Editing a minibinder against a mycobacterial transcriptional regulator

The target is a transcriptional regulator from Mycobacterium avium complex, or possibly one domain of it.

Target sequence: MEFWPTAAIRSALQGGDIATWKRIAGALKRDPYGRTARQVEEVLEGTRPYGIAKALWEVLERARTHLEANERAEVARHVRLLIDRSGLAPQEFASRIGVTAEELDGYLDGSTSPTAALMIRIRRLSDRFVKVKSARSAEAN

Starting binder: SSESEDVFDLFDMYDKAKRTGDKKLMDDFIAAGKRVIRKYPGHFADPNDVLTRTIRRMIREIERLRAQ

Every structure and every effect on binding described here is a computed prediction, not a measurement.

Problem: If the binder's T54L mutant were made, would it lose grip on the target?

Solution: Yes, its predicted grip loosens greatly. In the starting design, our reference, T54 in helix 4 rests against target W21. With leucine, the binder cannot be placed reliably. A longer, wholly nonpolar side chain may not fit beside that ring.

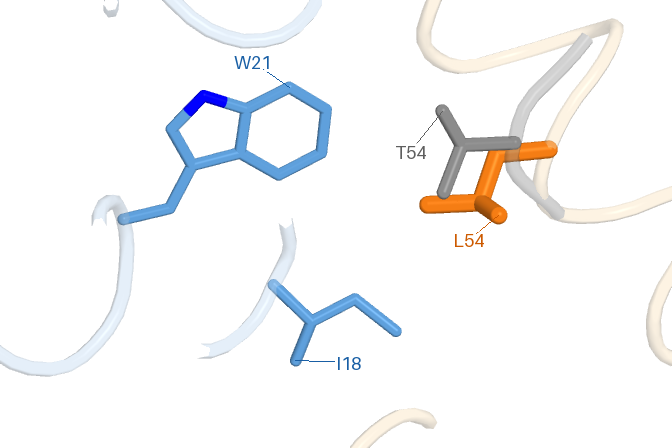
T54L near target I18 and W21, with the old side chain gray, the new one orange and target residues blue. Throughout, dashed lines are the polar contacts of just the one model drawn; the discussion ignores those that don't recur across predictions.

Problem: Is E5W a gain-of-affinity edit?

Solution: No, predicted affinity falls sharply. E5, in binder helix 1, lies against target R62 and forms a salt bridge with it, whereas tryptophan only grazes it. Binder D6 picks up a bridge to R62, but binder E3 loses its own to target K54. The substitute pairing apparently cannot make up for the losses.

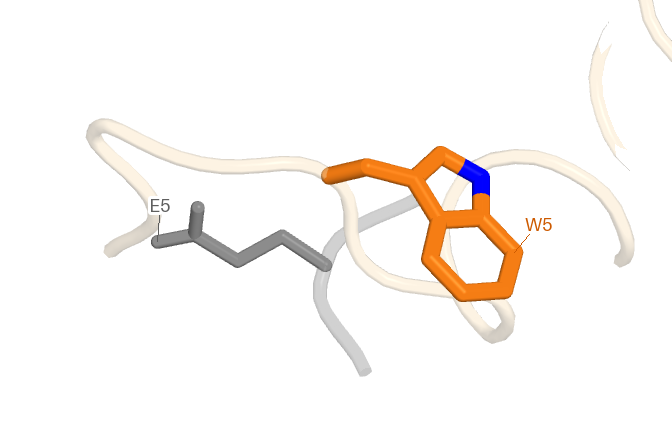
E5W, with the old binder overlaid on the new pose and no target residue near enough to draw.

Problem: Should the F11W mutant be considered a downgrade from the reference?

Solution: Yes, a large predicted downgrade. F11, in binder helix 1, nestles among target I18, W21 and K22. The mutant has no dependable binding position, which suggests that this niche takes a single ring more readily than tryptophan's double one.

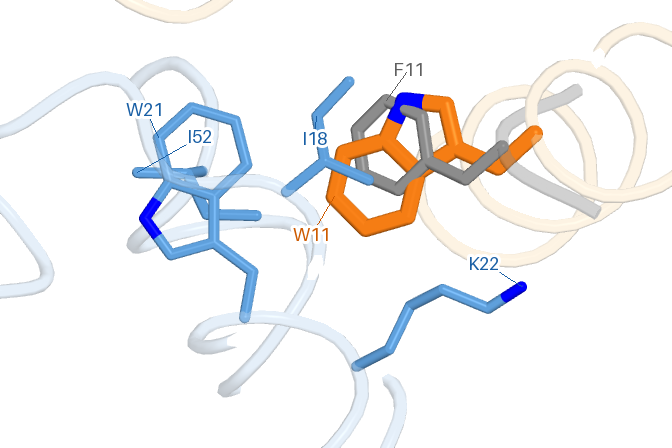
F11W beside target I18, W21, K22 and I52.

Problem: Is it true that F8D would leave binding unaffected?

Solution: No, binding is expected to drop steeply. F8, also in binder helix 1, fills a largely hydrophobic site lined by target W21, K22, A25, I52, L56 and V59. With aspartate, no trustworthy complex emerges. It would probably leave a cavity and put a charge where water is scarce.

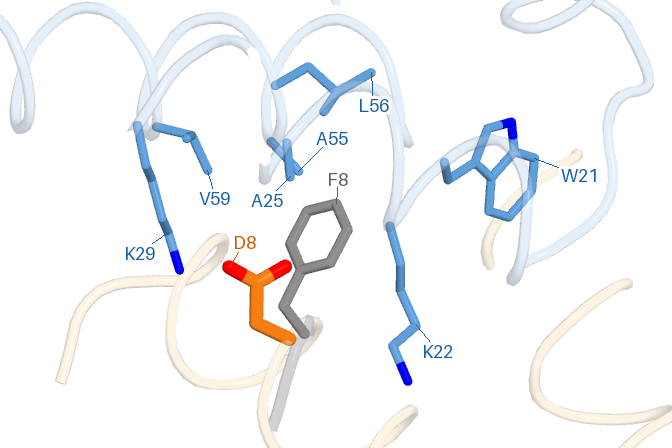
F8D overlaid on the earlier pose, among target W21, K22, A25, L56 and V59.

Problem: Is E5Y a neutral change as far as binding goes?

Solution: No, it is predicted to be very detrimental. Tyrosine gives up the bridge to target R62 and finds no lasting partner, while binder S4 loses its backbone hydrogen bond to target E58. Binder H43 gains hydrogen bonds to target G51 and E58, as it does with E5W, but they seem a poor exchange.

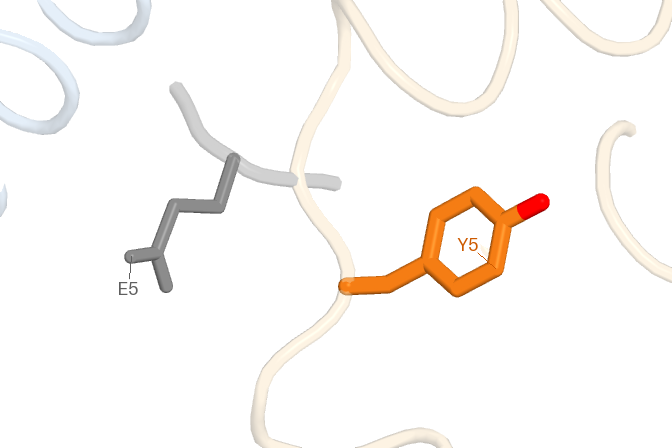
E5Y, with the old binder overlaid on the new pose and no target residue close enough to show.

Problem: Were the binder to carry G33A, how would it fare against the reference?

Solution: It is predicted to bind better, and becomes the new reference. Neither glycine nor alanine at this position in binder helix 2 keeps contact with the target, so contacts do not explain the gain. Alanine favors helices more than glycine does and may steady the binder's fold.

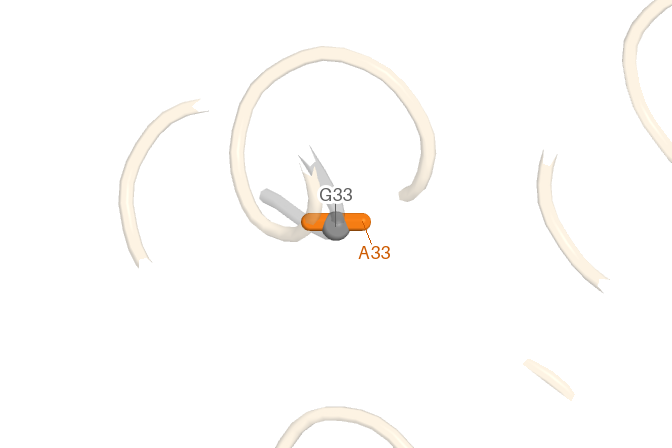
G33A, with no target residue near enough to draw.

Problem: If D49Y were added to the G33A reference, would the binder lose grip?

Solution: Yes, its modelled grip weakens greatly. D49, in a binder loop, leans on target Y50. Tyrosine does too, and binder F11 gains a contact with target I52, so the contacts leave the drop unexplained. An aspartate just ahead of a helix often stabilizes its start, a possible role here.

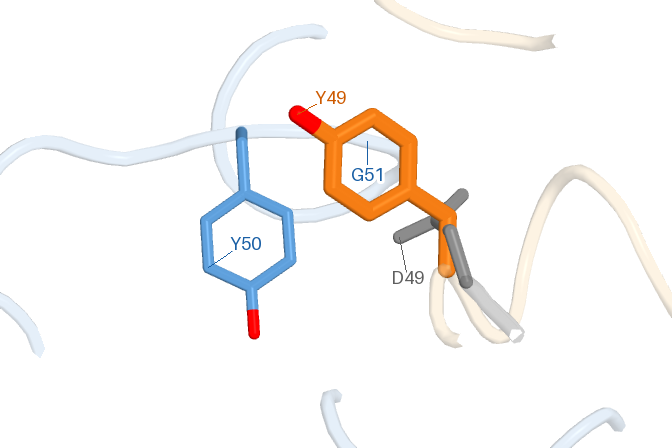
D49Y beside target Y50 and G51.

Problem: Does L51W bring a gain in affinity?

Solution: No, computed affinity is much lower. L51, in binder helix 4, sits against target W21, G51 and I52. Tryptophan keeps those neighbors and reaches target A55 as well. Touching more does not guarantee a better fit, and the bulky ring may crowd the site.

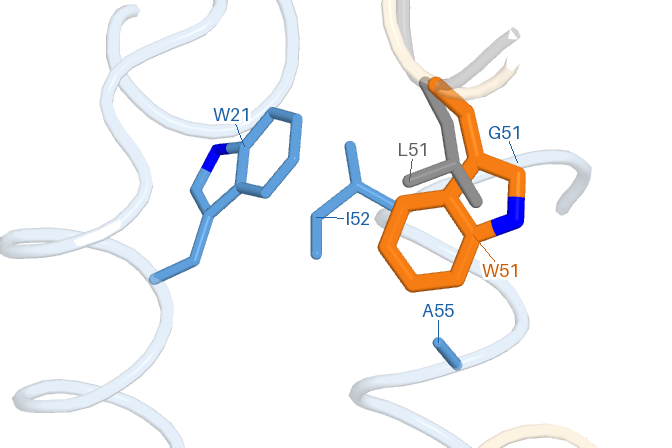
L51W among target W21, G51, I52 and A55.

Problem: Would the Y14L mutant count as a downgrade?

Solution: Yes, the prediction is a severe downgrade. Y14, in binder helix 1, covers target I18. Leucine holds no steady contact, and the binder docks differently. The ring's reach may help set the binder's orientation.

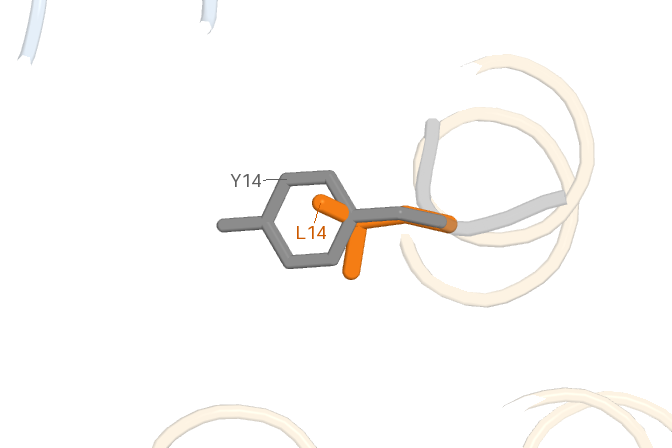
Y14L, with the old binder overlaid on the new pose and no target residue within drawing range.

Problem: Is it true that E3K would leave binding unaffected?

Solution: Yes, predicted binding is essentially unaffected, and the reference stays. E3, early in binder helix 1, bridges to target K54 but lies near the like-charged target E58. Lysine loses the bridge and faces a like charge in K54 instead, while binder H43 gains a contact with target G51. With both charges on the target here, neither sign seems to have a clear advantage.

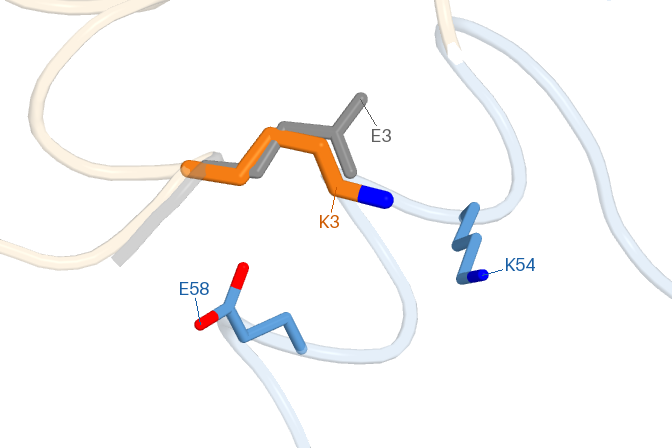
E3K near target K54 and E58.

Problem: Is D12K neutral for binding?

Solution: No, it is computed to be highly detrimental. D12, in binder helix 1, forms a salt bridge with target K22. The mutant takes a different pose in which its lysine merely brushes target G51. Replacing attraction to K22 with repulsion plausibly disfavors the original arrangement.

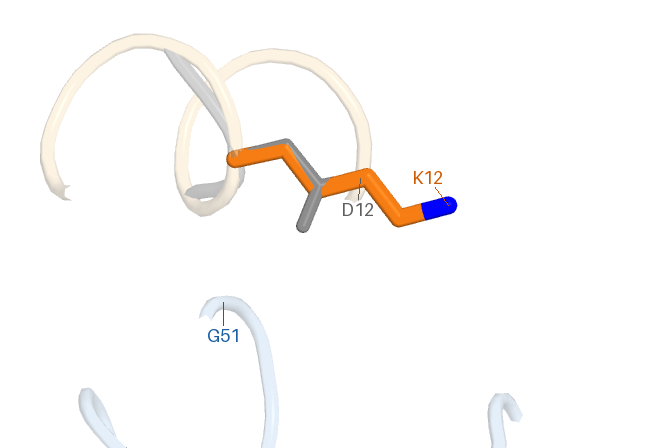
D12K near target G51, with the old binder overlaid on the new pose.

Problem: How would a binder carrying L51N fare against the reference?

Solution: Far worse, by prediction. Asparagine touches target Y50 and hydrogen bonds to the backbone of target I52, but gives up leucine's nonpolar contacts, including target W21. Binder F8 also slips away from target K22 and I52, toward A55. A polar bond appears to be no substitute for the hydrophobic fit.

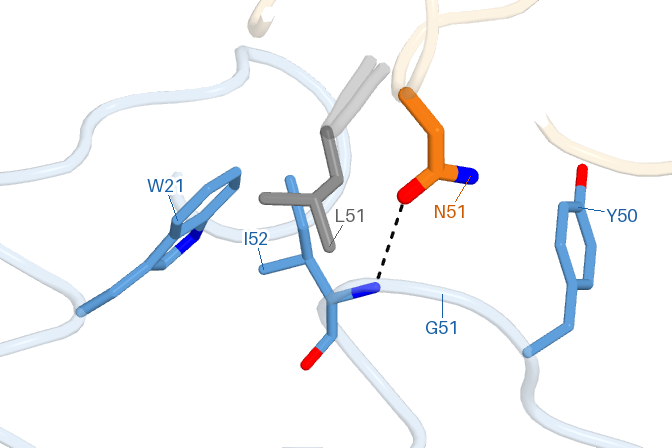
L51N among target W21, Y50, G51 and I52.

Problem: If the L51V mutant were made, would its grip loosen?

Solution: Yes, it is expected to loosen drastically, and the binder's placement becomes uncertain. Valine is nonpolar but shorter, and may fail to span target W21, G51 and I52. Taken with L51W and L51N, this suggests that both leucine's shape and its hydrophobicity matter.

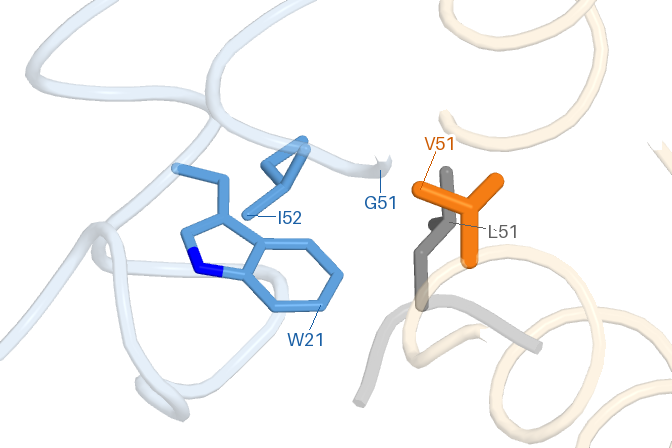
L51V beside target W21, G51 and I52.

Problem: Is D49N a gain-of-affinity edit?

Solution: No, it lowers predicted affinity, though less than D49Y does. Asparagine keeps the contact with target Y50, so again the contacts offer no explanation. Both edits remove a negative charge, which may matter, and asparagine's similar shape may soften the loss.

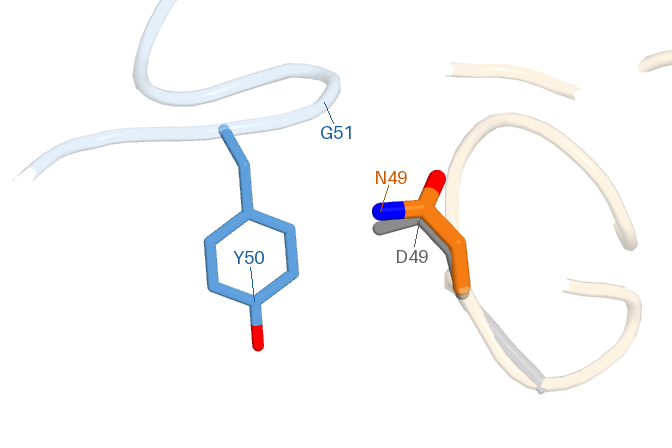
D49N next to target Y50 and G51.

Problem: Should E5H be regarded as a downgrade from the reference?

Solution: Yes, a large one in the prediction. Histidine has no stable contact with the target, and the bridge from binder E3 to target K54 disappears too, although binder F8 and T54 gain contacts. Tryptophan, tyrosine and histidine all forfeit position 5's bridge to target R62, pointing to glutamate's charge as the useful feature.

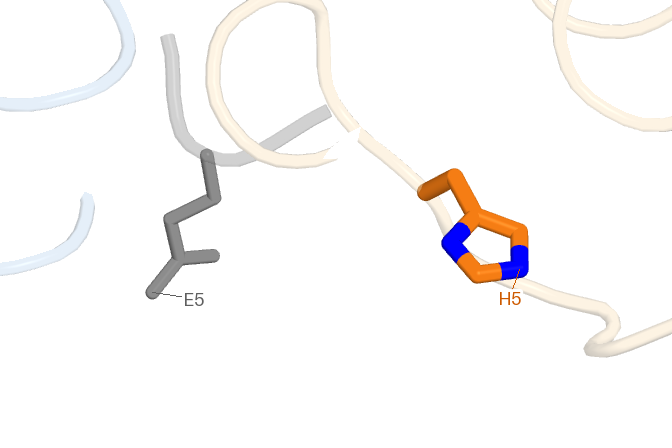
E5H, with the old binder overlaid on the new pose and no target residue near enough to show.

Problem: Is it true that E3Y would leave binding unaffected?

Solution: No, predicted binding rises, and this mutant becomes the reference. Tyrosine surrenders the bridge to target K54 but escapes the repulsion from target E58. It lies along target K54, A55 and E58 and hydrogen bonds to the backbone of target G51, while binder F11 gains target I52. An uncharged ring with a polar tip seems to suit this mixed-charge surface better than glutamate or lysine.

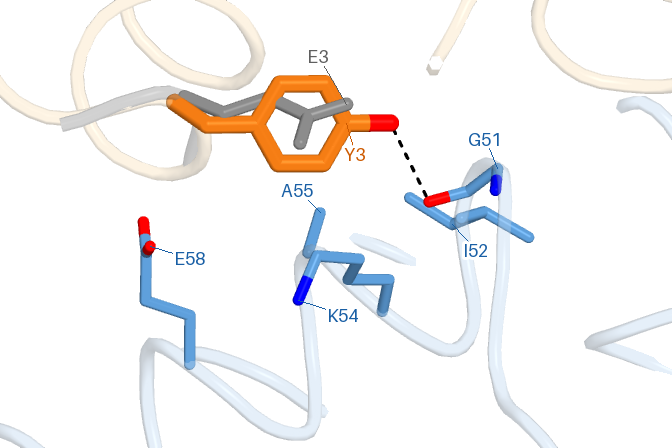
E3Y among target G51, I52, K54, A55 and E58.

The best design overall is E3Y+G33A, predicted to bind better than the start, with a confidently modelled interface.

Final binder: SSYSEDVFDLFDMYDKAKRTGDKKLMDDFIAAAKRVIRKYPGHFADPNDVLTRTIRRMIREIERLRAQ

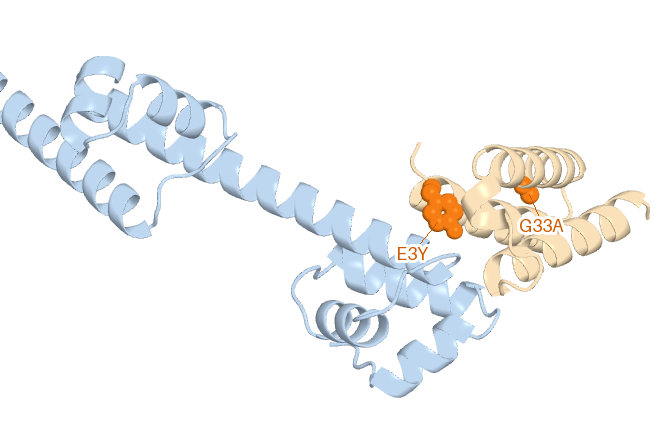
The whole final complex, with the target pale blue, the binder pale orange and the side chains of E3Y+G33A as orange spheres.

Against this target, the predictions favor a closely fitted hydrophobic center around its I18, W21 and I52. On the binder, that means phenylalanine at 8 and 11, tyrosine at 14, leucine at 51 and the small threonine at 54. They disfavor extra bulk at 11, 51 or 54, a smaller side chain at 14 or 51, and charge or polarity in place of F8 or L51.

Around that center, they favor acidic binder residues facing the target's positive charges: E5 with R62, and D12 with K22, which the untested binder D15 also bridges. Rings at 5 and lysine at 12 are best avoided. Binder position 3, facing both target K54 and E58, does best with tyrosine among the residues tried. Finally, the predictions favor aspartate at binder position 49 and alanine at 33, perhaps because both support the binder's own shape.